Shaping a minibinder for the loops of a TonB C-terminal domain-containing protein

A site made mostly of loops is an awkward thing to bind. Its exposed backbone amides and carbonyls are already content in water, and its charged side chains lie close to greasy ones. A binder has to replace the water it displaces with suitable polar partners while still finding nonpolar surface to cover. Here that site belongs to a TonB C-terminal domain-containing protein from a Flavobacteriaceae bacterium, and the binder is a helical miniprotein of 89 residues.

Target sequence: MKRFLLFLPILMISLSSLAQPEPGIASLNFGDAIHIDDVSIEFVELISDSRCPEGVNCIRAGEAIVLVAIYRNGKFSHNKELVFHASGAVNQSAMQLFNSDYLNIHGLALYPYPKGLTKIVDQEYQLELQVN

Starting binder: SILEHMEKNGMSPISLAYDLRNLVNDYFDPKRGEVKNYEEFIEELKELLGSDDEEFVEKIADKLVEKAKKKEFDIAELYEFVMELLASQ

Co-folded model of the target and the binder:
Amino acid sequence: MKRFLLFLPILMISLSSLAQPEPGIASLNFGDAIHIDDVSIEFVELISDSRCPEGVNCIRAGEAIVLVAIYRNGKFSHNKELVFHASGAVNQSAMQLFNSDYLNIHGLALYPYPKGLTKIVDQEYQLELQVN
Amino acid sequence: SILEHMEKNGMSPISLAYDLRNLVNDYFDPKRGEVKNYEEFIEELKELLGSDDEEFVEKIADKLVEKAKKKEFDIAELYEFVMELLASQ
Repeated sequence: MKRFLLFLPILMISLSSLAQPEPGIASLNFGDAIHIDDVSIEFVELISDSRCPEGVNCIRAGEAIVLVAIYRNGKFSHNKELVFHASGAVNQSAMQLFNSDYLNIHGLALYPYPKGLTKIVDQEYQLELQVN
Repeated sequence: SILEHMEKNGMSPISLAYDLRNLVNDYFDPKRGEVKNYEEFIEELKELLGSDDEEFVEKIADKLVEKAKKKEFDIAELYEFVMELLASQ
């Protein structure tokens, strides 16, 4: 008298390499492009970064200005300047890069933030995007 | 003095370096290699340094503009400039 209970192993579903748009946050390195559906966003240039470092009492808070390029179906559409104020305040409409019935992309943040006397070289910059 | 002005305003050598960079970037036109609005630049520099000595401030302005022309206008160089300035007081 015996009963065989075979517990099937839990099937590990690999969330595989299928290319799907990631809703939420994406990171775009300096000089790189990100491709979302038929839209591409390129981090073209760090125009300037005058942001006062955290923990330092500057009279002027400063900002960073970034140039991005927007492409549609592999064709250049336009450039846009994004302004990142030292306060971190974001005007969402000023940060909009693309908006359609099925896709919205806007700038969210720029990293790293200045600290001490450390020079940030262009290759260190990462543009954070909100993708909906 | 510049040191007294800094103490009154909670400034440090590093914060002054950042404020000088920002001020120069507001007024310096890299395409033309010149300051866009010299009289306003000097007045703001006088206020930032806490100095009414126009000749002294204009000498500081000249040095800052020369640094901006050379494209070696980073925060570490400005910090060294500030430290030299303060040592000369």

No experiment stands behind what follows: both the structures and the binding outcomes are computed predictions.

In the starting model, the binder's second helix does most of the work. Its Ser15 hydrogen-bonds to the backbone of target Asn57, its Tyr18 to that of Gly116, its Asp19 to that of Ile59 and Arg60, and its Arg21 to that of Asp49. Binder Ile14, Ile75 and Tyr79 gather around target Leu117, and binder Glu44 forms a salt bridge with target Arg60. Every swap is in the binder, and each variant is built on and compared with the current lead, initially the starting design.

The short version for Leu23Lys/Asp26Glu: likely much worse binding. Both original residues sit on the second helix and only graze target Arg60, and the variant yields no reliable bound structure. A lysine near that arginine could be repelled, but the two swaps arrive together, so this variant cannot assign the blame.

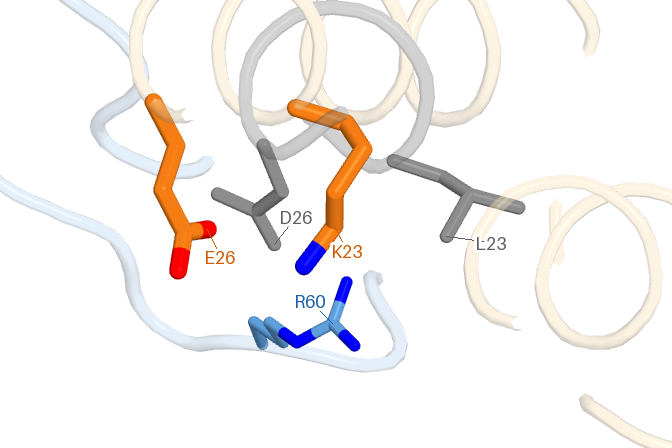
Leu23Lys and Asp26Glu beside target Arg60, with old side chains in gray, new ones in orange and target residues in blue. Throughout, dashed lines are the polar contacts of just the one model drawn; the discussion ignores those that don't recur across predictions.

After Asp74Lys, the binder is predicted to hold the target far more loosely than the current lead does. Asp74 lies in a loop, just within reach of target Lys119, and with lysine there the complex cannot be modelled with confidence. The likely reason is that reversing the charge turns a weak attraction into repulsion. Even a peripheral residue can matter.

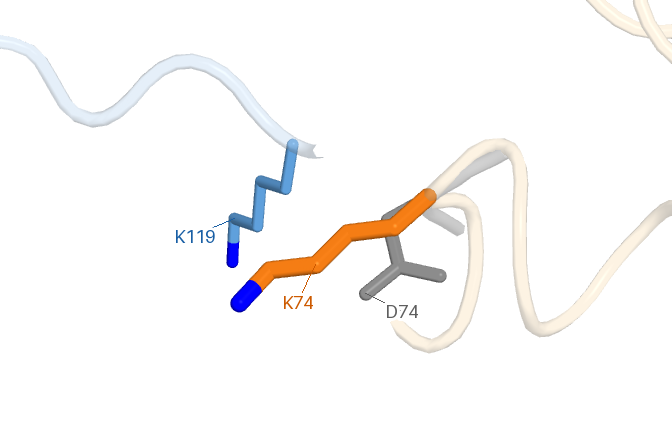
Asp74Lys near target Lys119, with the variant laid onto the earlier design's pose.

For Asn22Phe, the computed call on binding is neutral. Asn22, on the second helix, rests against target Arg60, and the phenyl ring extends that contact to Ser50 and Gly62. There is evidently room for a ring, but the extra coverage brings no clear gain, and the swap is not kept.

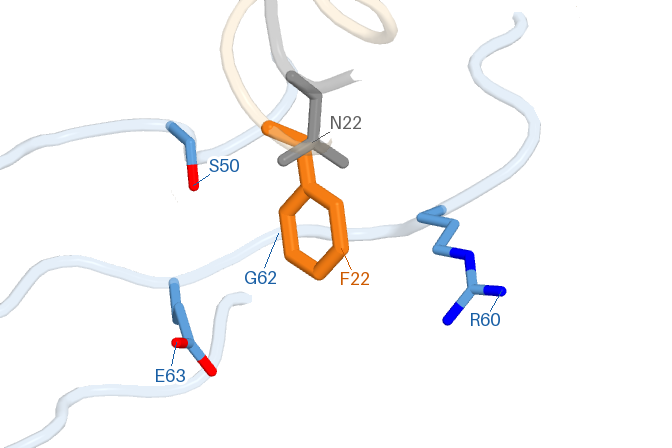
Asn22Phe with target Ser50, Arg60, Gly62 and Glu63.

Against the target, the Met11Gln/Asn22Tyr/Ser51Thr/Glu77Asp variant is predicted to perform better than the current lead. Tyr22 covers target Ser50, Arg60 and Gly62, as phenylalanine did, and also reaches Glu63. In the loop before the second helix, Gln11 settles against target Ile59, where methionine had no lasting contact, and binder Tyr18 picks up target Pro114. Binder positions 51 and 77 make no steady contact before or after. Tyr22 and Gln11 are plausible contributors, though neither is isolated here. All four swaps carry forward in the new lead.

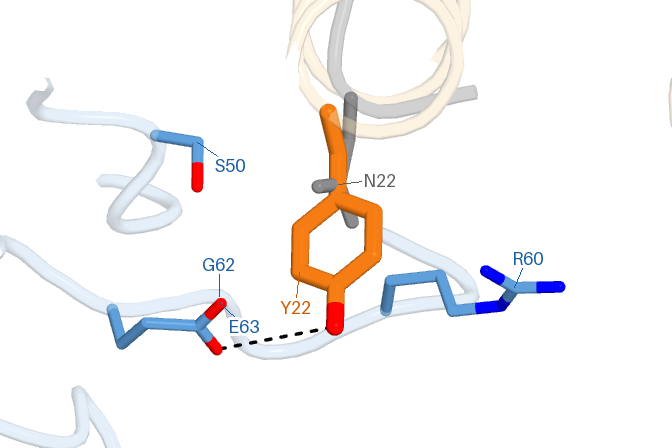
Asn22Tyr with target Ser50, Arg60, Gly62 and Glu63.

With Tyr22Asn/Val35Ile, the modelled interaction suffers badly. Asn22 hydrogen-bonds to the backbone of target Ser50 and still touches Arg60, but gives up Gly62 and Glu63. Binder Asp26 gains a salt bridge to target Arg60, while Tyr18 loses target Pro114. Loop position 35 stays off the interface. The new polar bonds apparently cannot replace the ring's coverage, although Ile35 may also contribute to the loss. The lead keeps its tyrosine.

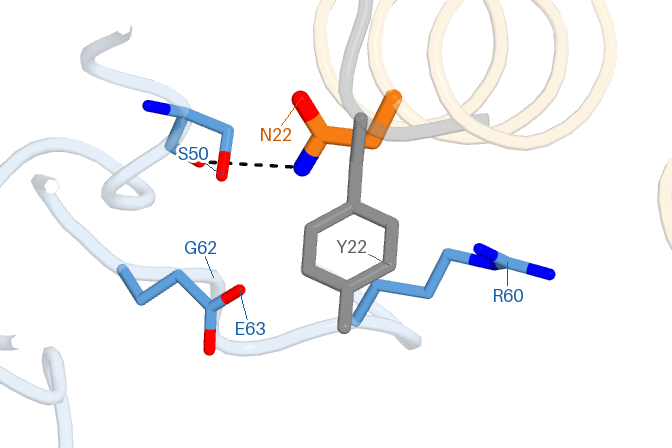
Tyr22Asn with target Ser50, Arg60, Gly62 and Glu63.

For Arg21His/Ile75Leu, the forecast is much worse binding. In the lead, Arg21 reaches the backbone of target Asp49, and Ile75, on the fifth helix, leans on target Leu117. The variant finds no convincing placement. Histidine is probably too short to reproduce the arginine's bond, and leucine branches differently from isoleucine, so either swap could be responsible.

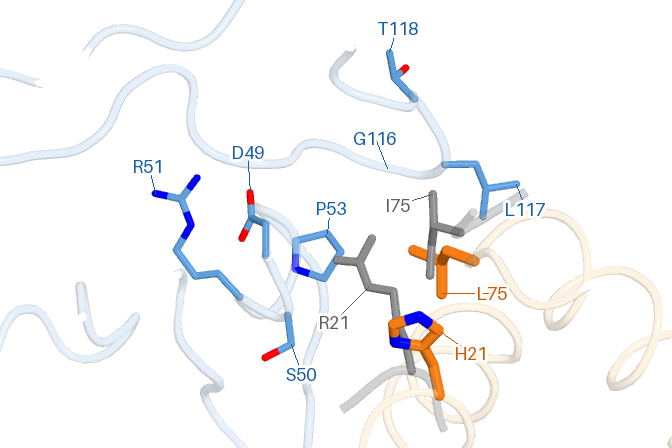
Arg21His and Ile75Leu, with target residues including Asp49, Ser50, Arg51 and Leu117.

After Asp26Glu, the binder is expected to grip the target more tightly than the current lead does. Neither acid makes a steady target contact, and the only addition is binder Asn25 touching target Ser48, so the contacts do not really explain the gain. Glutamate favors helices more than aspartate does and may steady the second helix. The result also casts suspicion on Lys23 in the earlier Leu23Lys/Asp26Glu pair, although the background has since changed. Glu26 joins the lead.

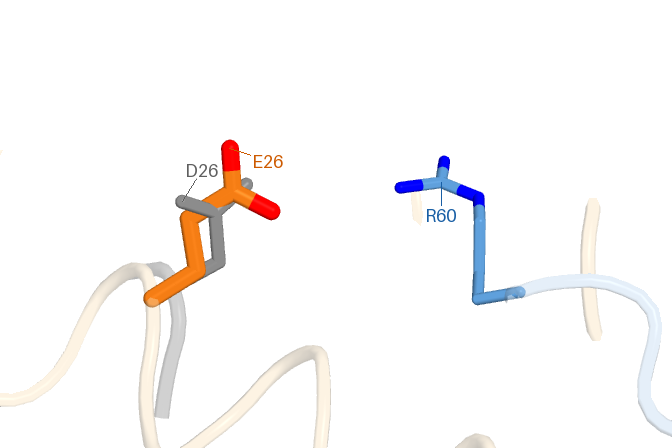
Asp26Glu with target Arg60.

Leu16Ile draws a neutral call for predicted binding. Although it is on the second helix, position 16 does not engage the target with either side chain. Binder Gln11 loses its contact with target Ile59 at no evident cost, and the lead stays as it is.

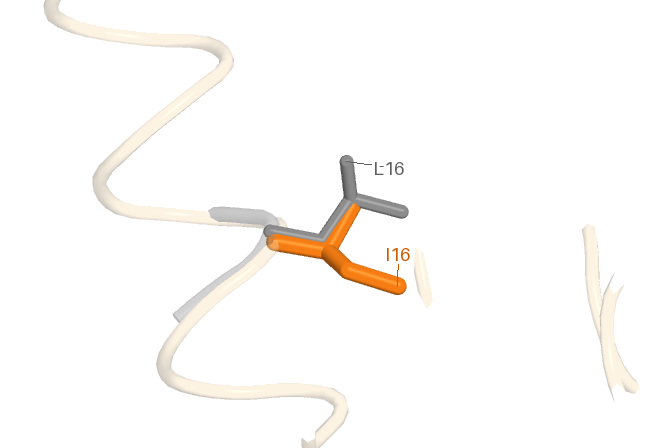
Leu16Ile, with no target residue close enough to be drawn.

Against the target, the Tyr22Phe variant is computed to perform worse than the current lead. Both rings lie against target Ser50, Arg60 and Gly62, while a salt bridge that the lead makes between binder Asp74 and target Lys119 disappears. This swap removes only the hydroxyl, so it isolates a preference for tyrosine. No hydrogen bond from that group is evident, but a polar tip may suit the surroundings near target Glu63. Tyr22 stays.

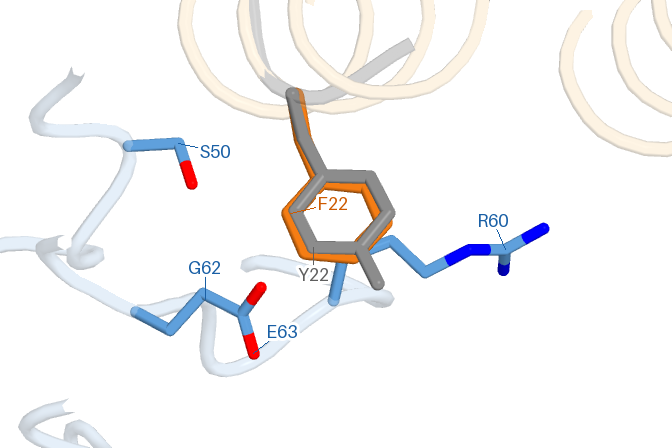
Tyr22Phe with target Ser50, Arg60, Gly62 and Glu63.

With Gln11Asn/Tyr18Asn/Tyr22Phe/Ala76Ile, the predicted interaction suffers severely. No trustworthy complex emerges. In the lead, Tyr18 packs against target Pro53, Cys58 and Pro114 and bonds to the backbone of Gly116, a span that asparagine is unlikely to cover. The variant also shortens the side chain beside target Ile59, removes the Tyr22 hydroxyl and adds bulk at position 76, on the fringe of target Leu117. The damage cannot be divided among them.

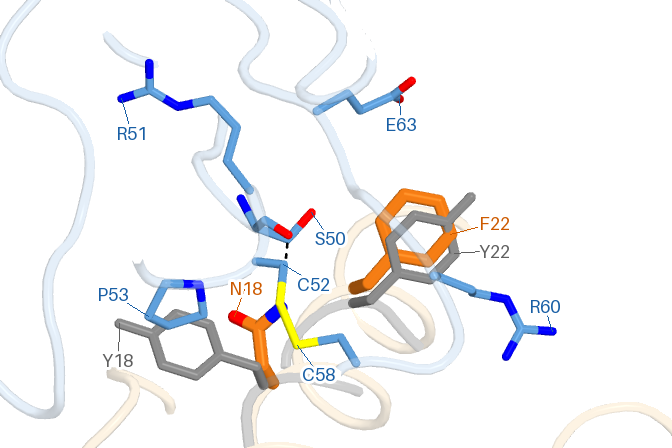
Tyr18Asn and Tyr22Phe, with target residues including Ser50, Pro53, Cys58 and Arg60.

In short, Asp19Tyr/Glu26Gln likely binds much worse. Asp19 nestles against target Cys58 and Ile59 and hydrogen-bonds to the backbone of Ile59 and Arg60, whereas Glu26 has no steady contact. The variant cannot be placed reliably. A compact carboxylate is well suited to accepting bonds from backbone NH groups, and a bulky ring would probably crowd them. That makes Tyr19 the likelier cause, though Gln26 is not cleared.

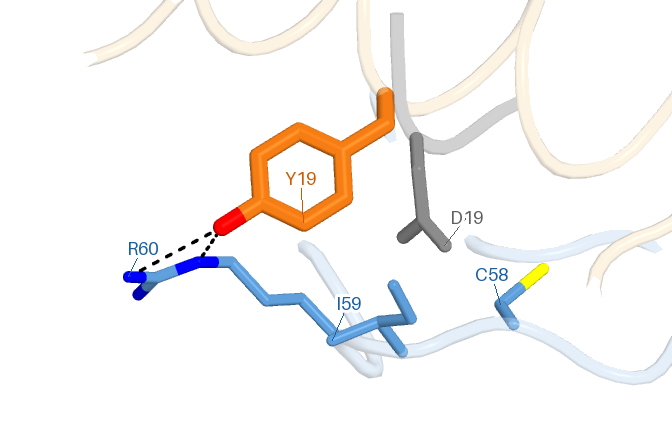
Asp19Tyr with target Cys58, Ile59 and Arg60.

After Leu23Ala/Phe73Asn, the modelled binder holds the target far more tightly than the current lead does. Ala23 gives up the leucine's glancing contact with target Arg60, and loop position 73 has no steady contact in either form. The other changes occur away from the swaps. Binder Gln11 now packs against target Asn57 and bonds to its backbone, and binder Arg21 meets target Ser50. Meanwhile, binder Asn9 loses a backbone bond to Asn57, Ser15 stops packing on that residue, and Tyr18 leaves target Cys58. Smaller side chains may let the binder settle differently, but the contacts do not account for so large a gain, and neither swap can be credited alone. Both carry forward.

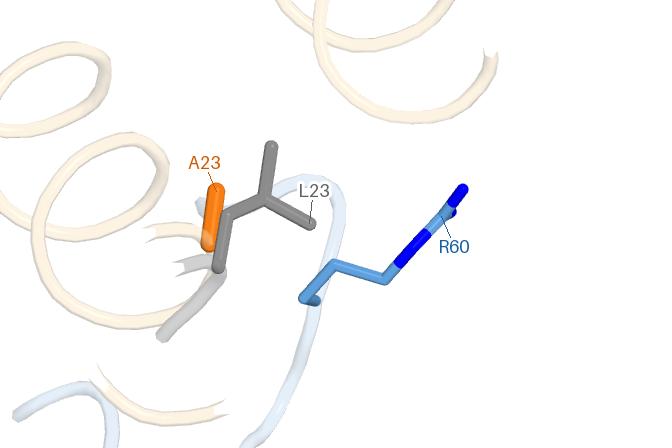
Leu23Ala with target Arg60.

For Arg21Tyr/Glu47Asp, the computed verdict on binding is unfavorable. Tyr21 lies against target Asp49 and Ser50 but lacks the arginine's hydrogen bonds to the backbone of Asp49 and Arg51. Binder Asn25 also loses its hold on target Asp49 and Ser50, and Ile14 slips off target Gly116, while binder Leu48 gains contact with target Arg60. On the third helix, Asp47 preserves the salt bridge that Glu47 makes to that arginine. The loss therefore seems to come from position 21, where packing is a poor substitute for hydrogen bonding. Neither swap is kept.

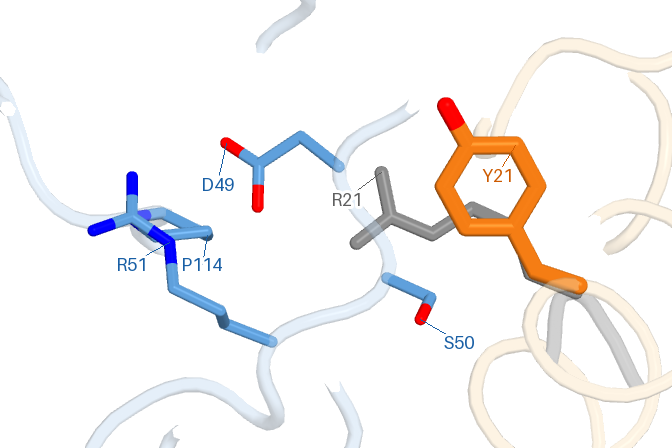
Arg21Tyr with target Asp49, Ser50, Arg51 and Pro114.

Against the target, the Asp19Ile/Tyr22Leu variant is predicted to perform far worse than the current lead. It gives no dependable bound model. Isoleucine cannot take over Asp19's bonds to the backbone of target Ile59 and Arg60, and leucine lacks the flat face that Tyr22 lays across target Ser50, Arg60 and Gly62. Either loss might be enough, and the lead is unchanged.

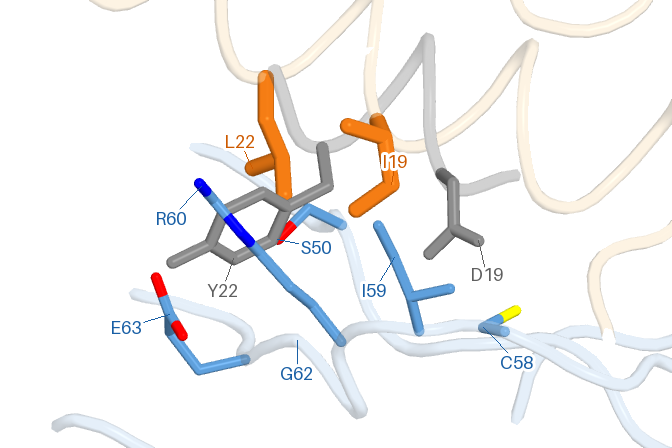
Asp19Ile and Tyr22Leu with target Ser50, Cys58, Ile59, Arg60, Gly62 and Glu63.

With Tyr18Ile, the computed interaction suffers greatly. Tyr18 spans target Pro53 and Pro114 and bonds to the backbone of Gly116, and without it the binder has no well-defined placement. This swap stands alone, so it shows that hydrophobicity is not enough here. Aromatic rings pack well against prolines, and isoleucine presumably fails because it offers neither the ring nor the hydroxyl. Tyr18 is retained.

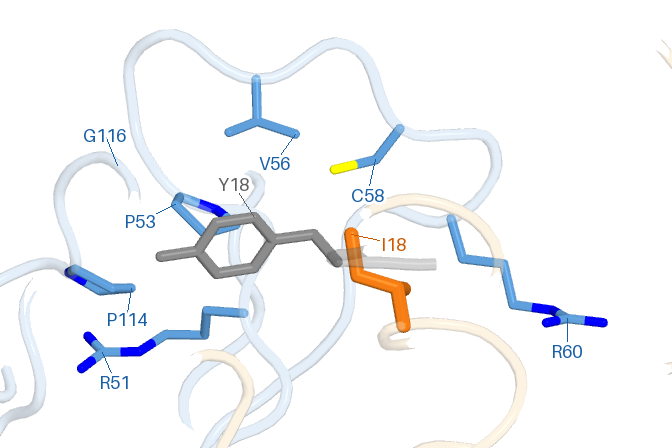
Tyr18Ile, with target residues including Pro53, Cys58, Pro114 and Gly116.

The short version for Gln11Met/Tyr22Asn/Asn25Gln/Glu39Lys: likely much worse binding. Met11 keeps contact with target Ile59 but cannot make the glutamine's bond to Asn57. Asn22 bonds to the backbone of target Ser50 and abandons Arg60 and Gly62. Gln25 only brushes target Asp49 and Ser50, where Asn25 bonded to the first and packed on the second. Position 39, on the third helix, remains out of contact. Binder Ser15 gains target Cys58, but Arg21 loses target Ser50 and its bond to Arg51. Several anchors seem to weaken together, and none of these swaps is kept.

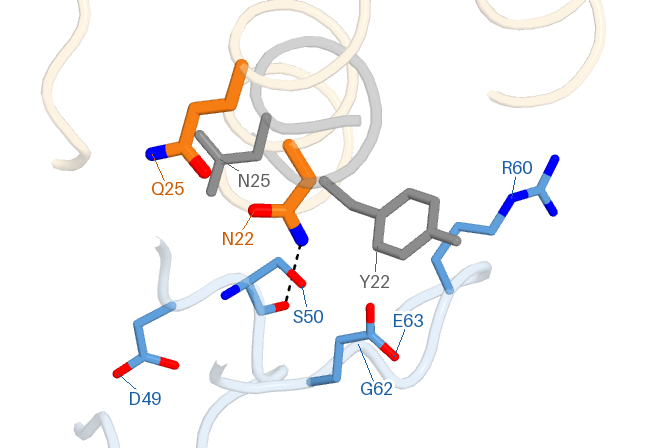
Tyr22Asn and Asn25Gln with target Asp49, Ser50, Arg60, Gly62 and Glu63.

The best design overall is the lead that emerged from Leu23Ala/Phe73Asn. It differs from the start by Met11Gln/Asn22Tyr/Leu23Ala/Asp26Glu/Ser51Thr/Phe73Asn/Glu77Asp and is predicted to bind far better, with a confidently modelled interface.

Final binder: SILEHMEKNGQSPISLAYDLRYAVNEYFDPKRGEVKNYEEFIEELKELLGTDDEEFVEKIADKLVEKAKKKENDIADLYEFVMELLASQ

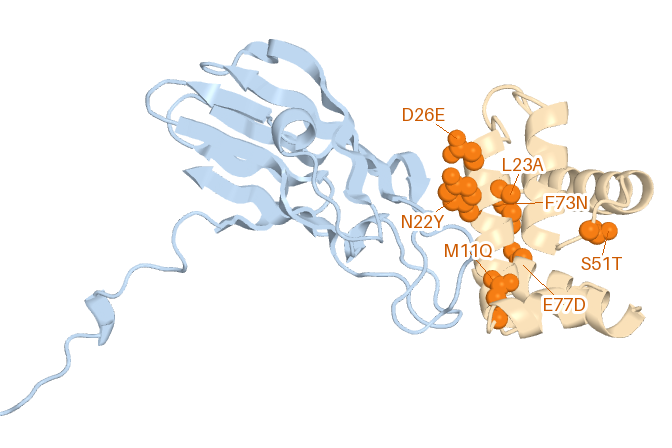
The whole final complex, with the target in pale blue, the binder in pale orange and the side chains that differ from the start as orange spheres.

For this target, the predictions favor a binder that satisfies exposed backbone and lays aromatic rings over the surface nearby. The second helix carries the interface. Single swaps support tyrosine at binder position 18, against target Pro53, Pro114 and Gly116, and at position 22, across target Ser50, Arg60 and Gly62. Combined swaps suggest keeping a small acid at 19 for the backbone of target Ile59 and Arg60, and a long hydrogen-bond donor, arginine, at 21 for that of Asp49 and Arg51. Binder Gly10, Gln11 and Ser15 bond to the backbone of target Asn57, and binder Asn25 to that of Asp49.

Around this core, the favored model has nonpolar side chains from binder Ile14, Ile75 and Tyr79 on target Leu117, binder Leu48 on target Ile59, and acids at 44 and 47 paired with target Arg60. Glutamate is preferred to aspartate at binder position 26, even though it ends up near the like charge of target Glu63, and Ala23 and Asn73 are favored as a pair. The predictions argue against lysine at binder position 74, probably against it at 23 too, against shrinking the tyrosines at 18 and 22, and against trading the backbone-binding side chains at 19 and 21 for hydrophobic bulk.